Q: A tryptophan on one of the target's helices meets this nanobody's CDR3 loop. The target is an ASCH domain-containing protein from Caldilineaceae: MRIVNRRTVIAKHGHADEAVKLLKGGEIVSRVYRSHYGTFDAVALEVEFESVEAMERGWAEWGATAEAEQFMKRWVEITEPGGTNEVWILE

The nanobody starts as: QVQLVESGGRLVQTGGSLRLSCAASGDTSGIDEMGWFRQAPGKEREFVAAIRLSDGRAYYADSVAGRFTISRDNAKNTVALQMNSLKPEDTAIYYCAAAEEYGGMLYWPYWGQGTQVTVSS

What surrounds that tryptophan?

A: Target Trp75 joins Trp59, Trp62, Phe71 and Met72 in a hydrophobic patch around binder Met105, with strands and a loop nearby. Numbering runs sequentially along each chain. All structures and outcomes here are computed, and none is confirmed by experiment. Each mutant is built on and compared with the best design so far, the reference.

Q: One mutant combines binder Arg57 to Pro in CDR2 with Tyr107 to Arg and Trp108 to Leu in CDR3. Arg57 forms a salt bridge with target Glu56, Tyr107 touches target Met72, and Trp108 grips the target helix at Ala60, Gly63 and Ala64. What happens?

A: It underperforms badly in silico, with no reliable pose. No single edit can be blamed.

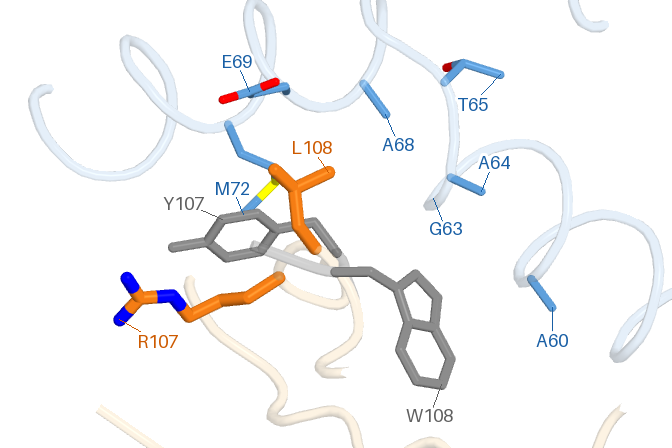
Trp108 to Leu and Tyr107 to Arg near target Ala60, Ala64 and Met72, with old side chains gray, new ones orange and target residues blue. Dashes in these pictures mark polar contacts in a single prediction; the text counts only contacts that most of the models share.

Q: What about Gly104 to Arg? This CDR3 glycine's backbone hydrogen-bonds to target Arg7 and Gly82.

A: Binding is predicted to weaken greatly, and the pose is uncertain. The loop as it stands may have trouble accommodating a large side chain.

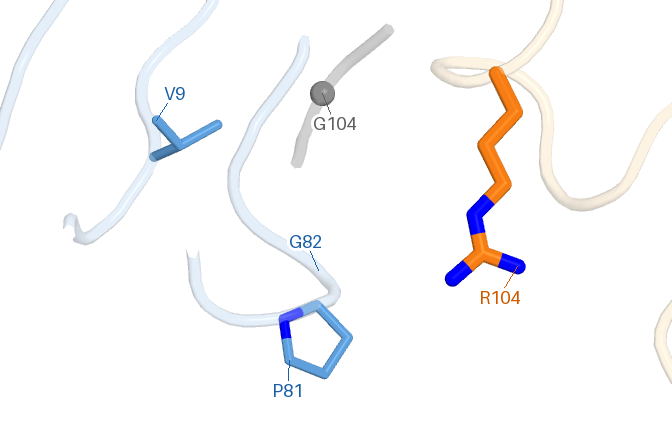
Gly104 to Arg, overlaid on the reference pose, near target Val9, Pro81 and Gly82.

Q: And Gly104 to Leu, at the same backbone contacts?

A: This is also predicted to bind far worse, without a dependable pose. Leucine is neutral, so size or backbone shape seems likelier than charge to matter in this loop.

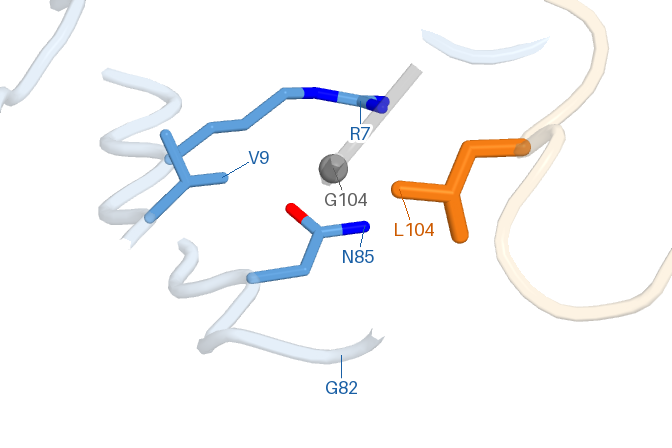
Gly104 to Leu, overlaid on the reference pose, near target Arg7, Val9 and Gly82.

Q: How does binder Arg57 to Trp fare, replacing the partner of target Glu56?

A: It is predicted to destabilize the complex. Tryptophan only grazes Glu56, and framework Arg45 loses its hydrogen bond to target Ala64. Losing the charge pair is a plausible cause.

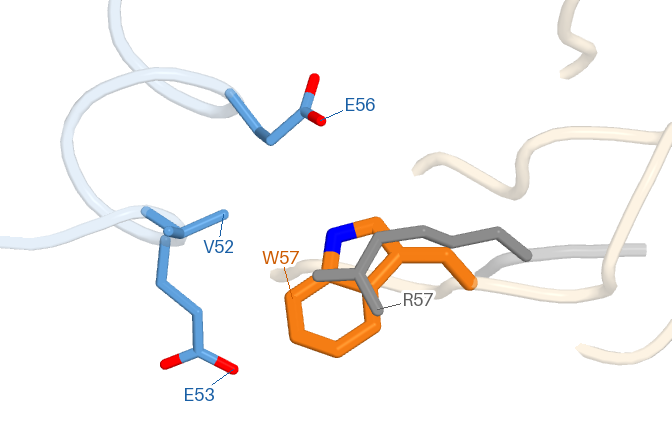
Arg57 to Trp beside target Val52, Glu53 and Glu56.

Q: CDR3's Pro109 makes no lasting target contact. What does Pro109 to Leu do?

A: The mutant underperforms in silico. Leucine makes none either. Binder Tyr107 gains target Val76, but Trp108 loses its hold on target Ala60 and Ala64, and Arg45 its bond to Ala64. Proline's rigid ring probably positions its neighbor.

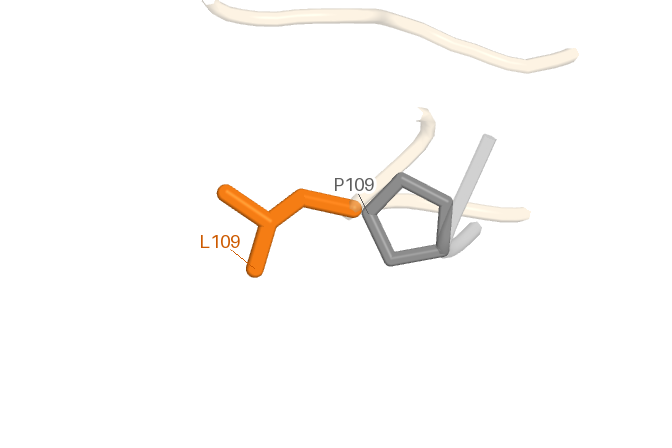
Pro109 to Leu, with no target residue close enough to draw.

Q: And Glu33 to Asp in CDR1, also without steady target contact?

A: Predicted binding is essentially unchanged, so the edit is not kept. Aspartate preserves the charge and stays off the target, while binder Tyr107 picks up target Gly63.

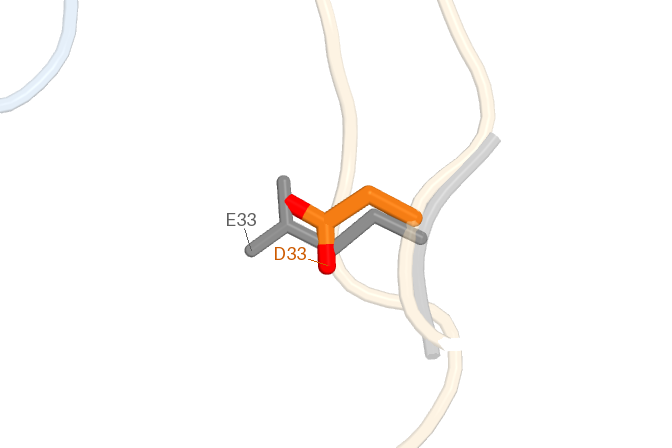
Glu33 to Asp, with no target residue close enough to draw.

Q: CDR3's Leu106 brushes target Arg7, Trp59, Trp62 and Gly63. What about Leu106 to Phe?

A: It is predicted to bind better and becomes the reference. Phenylalanine only skims Arg7, Trp62 and Gly63, so the contacts leave the gain unexplained.

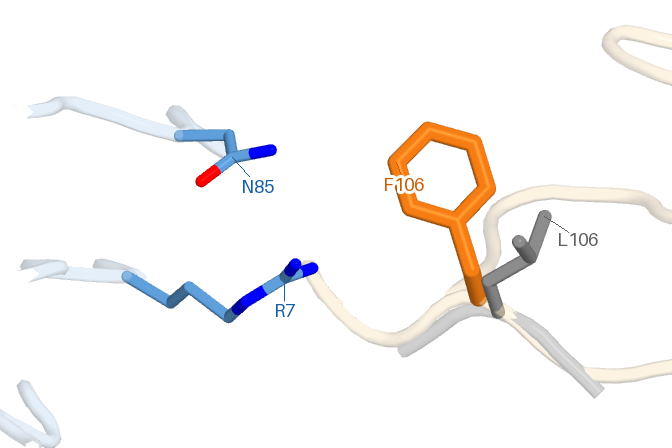
Leu106 to Phe near target Arg7 and Asn85.

Q: Now take Tyr59 to Lys, Tyr102 to Leu and Gly103 to Ser. In CDR2, Tyr59 lies against target Glu56, Arg57 and Ala60. In CDR3, Tyr102 covers target Val76, Glu80 and Pro81, and Gly103's backbone bonds to target Trp75.

A: Together they are predicted to destabilize the complex severely. No trustworthy pose emerges, and their effects cannot be separated.

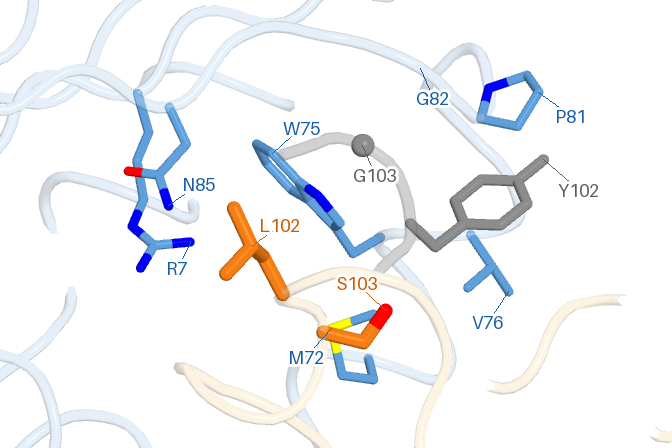
Tyr102 to Leu and Gly103 to Ser, overlaid on the reference pose, near target Trp75, Val76 and Pro81.

Q: What about Trp108 to Glu? The tryptophan hydrogen-bonds to target Ala60's backbone and rests on Ala60, Gly63 and Ala64.

A: Predicted binding weakens sharply, leaving the pose unresolved. Those small residues probably offer a flat surface that suits a broad ring and gives a negative charge no partner.

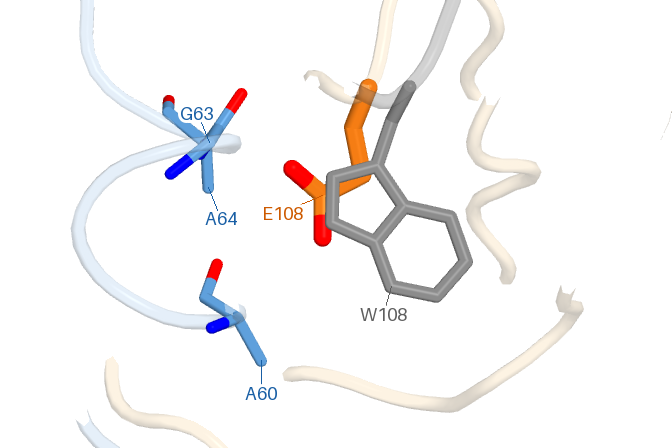
Trp108 to Glu beside target Ala60, Gly63 and Ala64.

Q: And Tyr107 to Leu, where the ring leans on target Met72?

A: It underperforms by a wide margin in silico, with no settled pose. Hydrophobicity alone seems insufficient; tyrosine's shape or hydroxyl may matter.

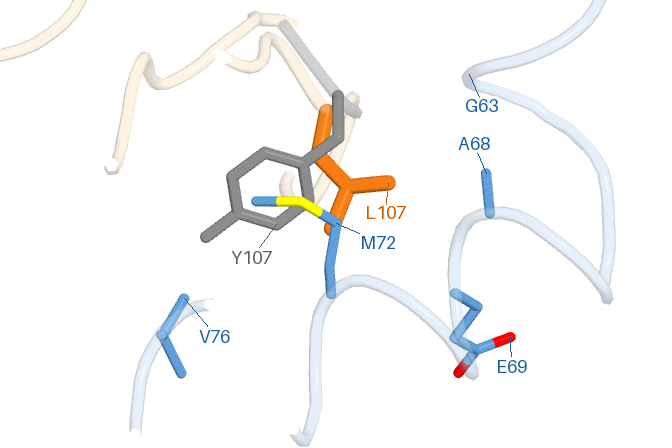
Tyr107 to Leu near target Ala68, Glu69 and Met72.

Q: Gly103 offers only its backbone bond to target Trp75. What does Gly103 to Arg do?

A: It is predicted to strengthen binding and joins Phe106 in the reference. Arginine keeps that bond, lies along target Val76, Glu80 and Pro81, and hydrogen-bonds to Val76 and Thr79. Its length and polar tip probably suit this loop, outweighing binder Gly104's lost bond to target Gly82.

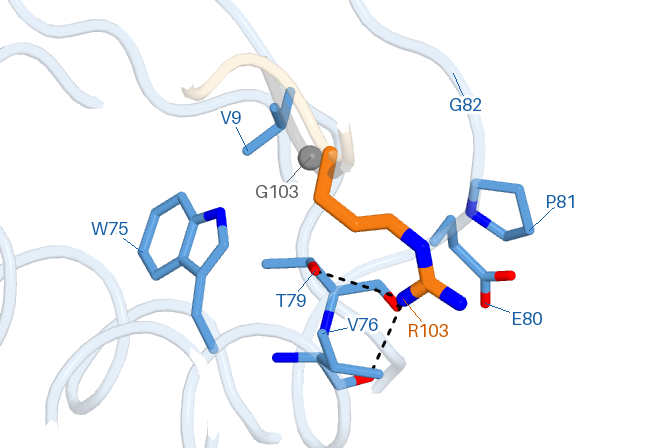
Gly103 to Arg beside target Trp75, Val76, Thr79, Glu80 and Pro81.

Q: Binder Tyr102 now sits on target Met72 and Val76. How about Tyr102 to Arg?

A: The mutant is predicted to bind worse. Arginine hardly reaches either residue, and this greasy surface likely prefers an uncharged partner.

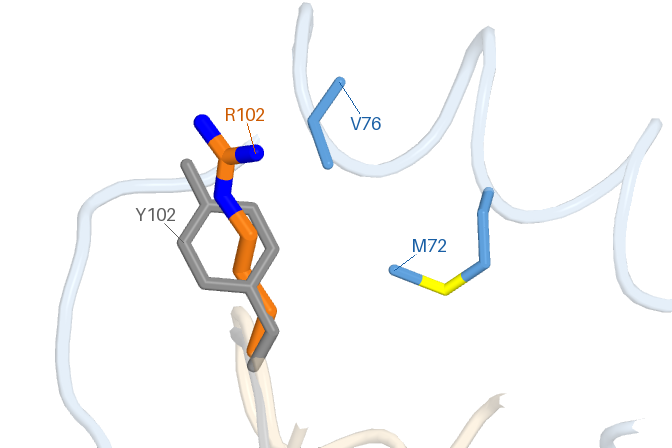
Tyr102 to Arg near target Met72 and Val76.

Q: What does Gly104 to Leu do in this reference, where the glycine's backbone bonds to target Arg7?

A: It is predicted to weaken binding drastically, with no credible pose. Binder Arg103 and Phe106 are apparently not enough to accommodate it.

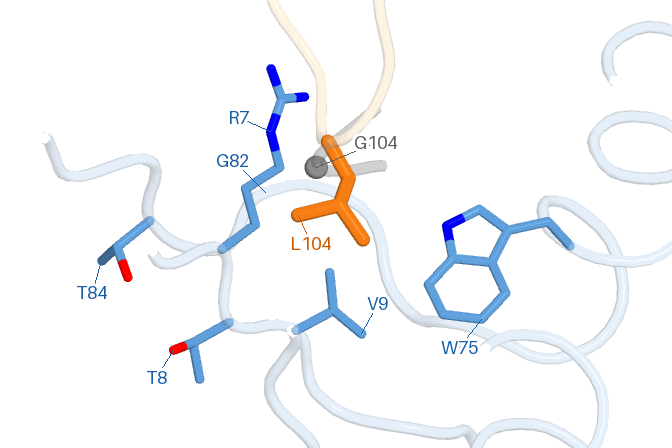
Gly104 to Leu near target Arg7, Val9 and Thr84.

Q: Consider Tyr59 to Phe, Gly104 to Asn and Tyr107 to Phe. On the target, Tyr59 meets Glu56, Arg57 and Ala60, Gly104 bonds to Arg7, and Tyr107 touches Gly63 and Met72.

A: The combination heavily underperforms in silico, and its placement is uncertain. The missing hydroxyls, the asparagine or both could be responsible.

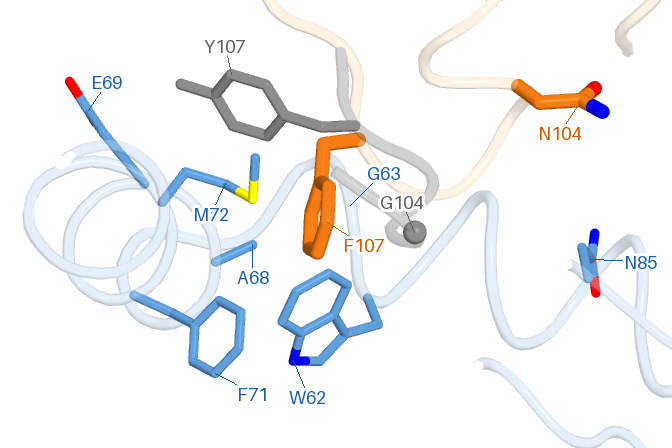
Tyr107 to Phe and Gly104 to Asn, overlaid on the reference pose, near target Gly63, Met72 and Asn85.

Q: And Tyr102 to Leu, Gly104 to Leu and Phe106 to Leu? On the target, Tyr102 contacts Met72 and Val76, Gly104 bonds to Arg7, and Phe106 now rests on Trp59 and Ala60.

A: These are predicted to stabilize the complex, and all enter the reference. Leu102 keeps its contacts, while Leu106 touches only lightly. Leu104 retains the Arg7 bond and nestles against target Val9, Gly83 and Thr84, though binder Glu101 loses a salt bridge to Arg7. Since Leu104 fares poorly as a lone edit, smaller neighbors may let the loop seat it, but no edit earns the credit alone.

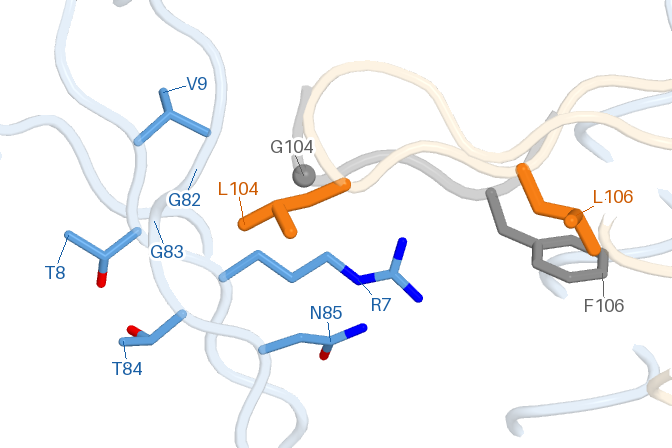
Gly104 to Leu and Phe106 to Leu near target Arg7, Val9, Gly83 and Thr84.

Q: What about binder Arg57 to His, Arg103 to Gly and Leu104 to Gly? Arg57 pairs with target Glu56, Arg103 spans target Trp75, Val76 and Thr79 through Pro81, and Leu104 meets target Val9, Gly83 and Thr84.

A: This mutant is predicted to bind worse. Histidine hydrogen-bonds to Glu56 in place of the salt bridge. The glycines keep their backbone bonds to Trp75 and Arg7 but lose the packing, and binder Leu102 leaves target Met72. Any of these losses may contribute.

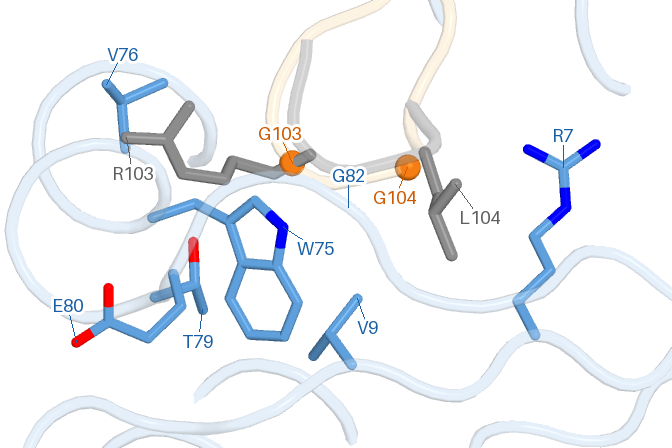
Arg103 to Gly and Leu104 to Gly near target Val9, Trp75, Thr79 and Glu80.

Q: Which design is best overall?

A: The one with Leu102, Arg103 and Leu104, and the original Leu106 restored. It is predicted to bind far better than the start: QVQLVESGGRLVQTGGSLRLSCAASGDTSGIDEMGWFRQAPGKEREFVAAIRLSDGRAYYADSVAGRFTISRDNAKNTVALQMNSLKPEDTAIYYCAAAEELRLMLYWPYWGQGTQVTVSS

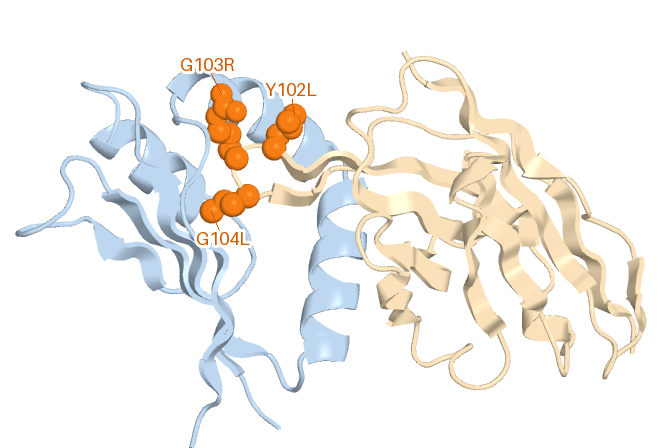
The final complex, with the target pale blue, the binder pale orange and side chains that differ from the start as orange spheres.

Q: What does this target want from a binder?

A: The predictions favor a CDR3 with Trp108's broad ring on target Gly63 and Ala64, Pro109 supporting it, and Tyr107 against target Met72. They favor long, polar Arg103 along the target's Thr79 loop and an uncharged, hydrophobic residue at binder position 102. Leu104 suits the surface around target Val9, but only alongside Leu102, Arg103 and Leu106 among these mutants.

Binder Met105 fills the aromatic patch and framework Phe37, Arg45, Phe47, Asp62 and Trp111 add helix contacts, though no edit tests them. In CDR2, the predictions favor positive Arg57 opposite target Glu56. They disfavor charge at binder positions 102 and 108, leucine at 107 or 109, and enlarging position 104 on its own.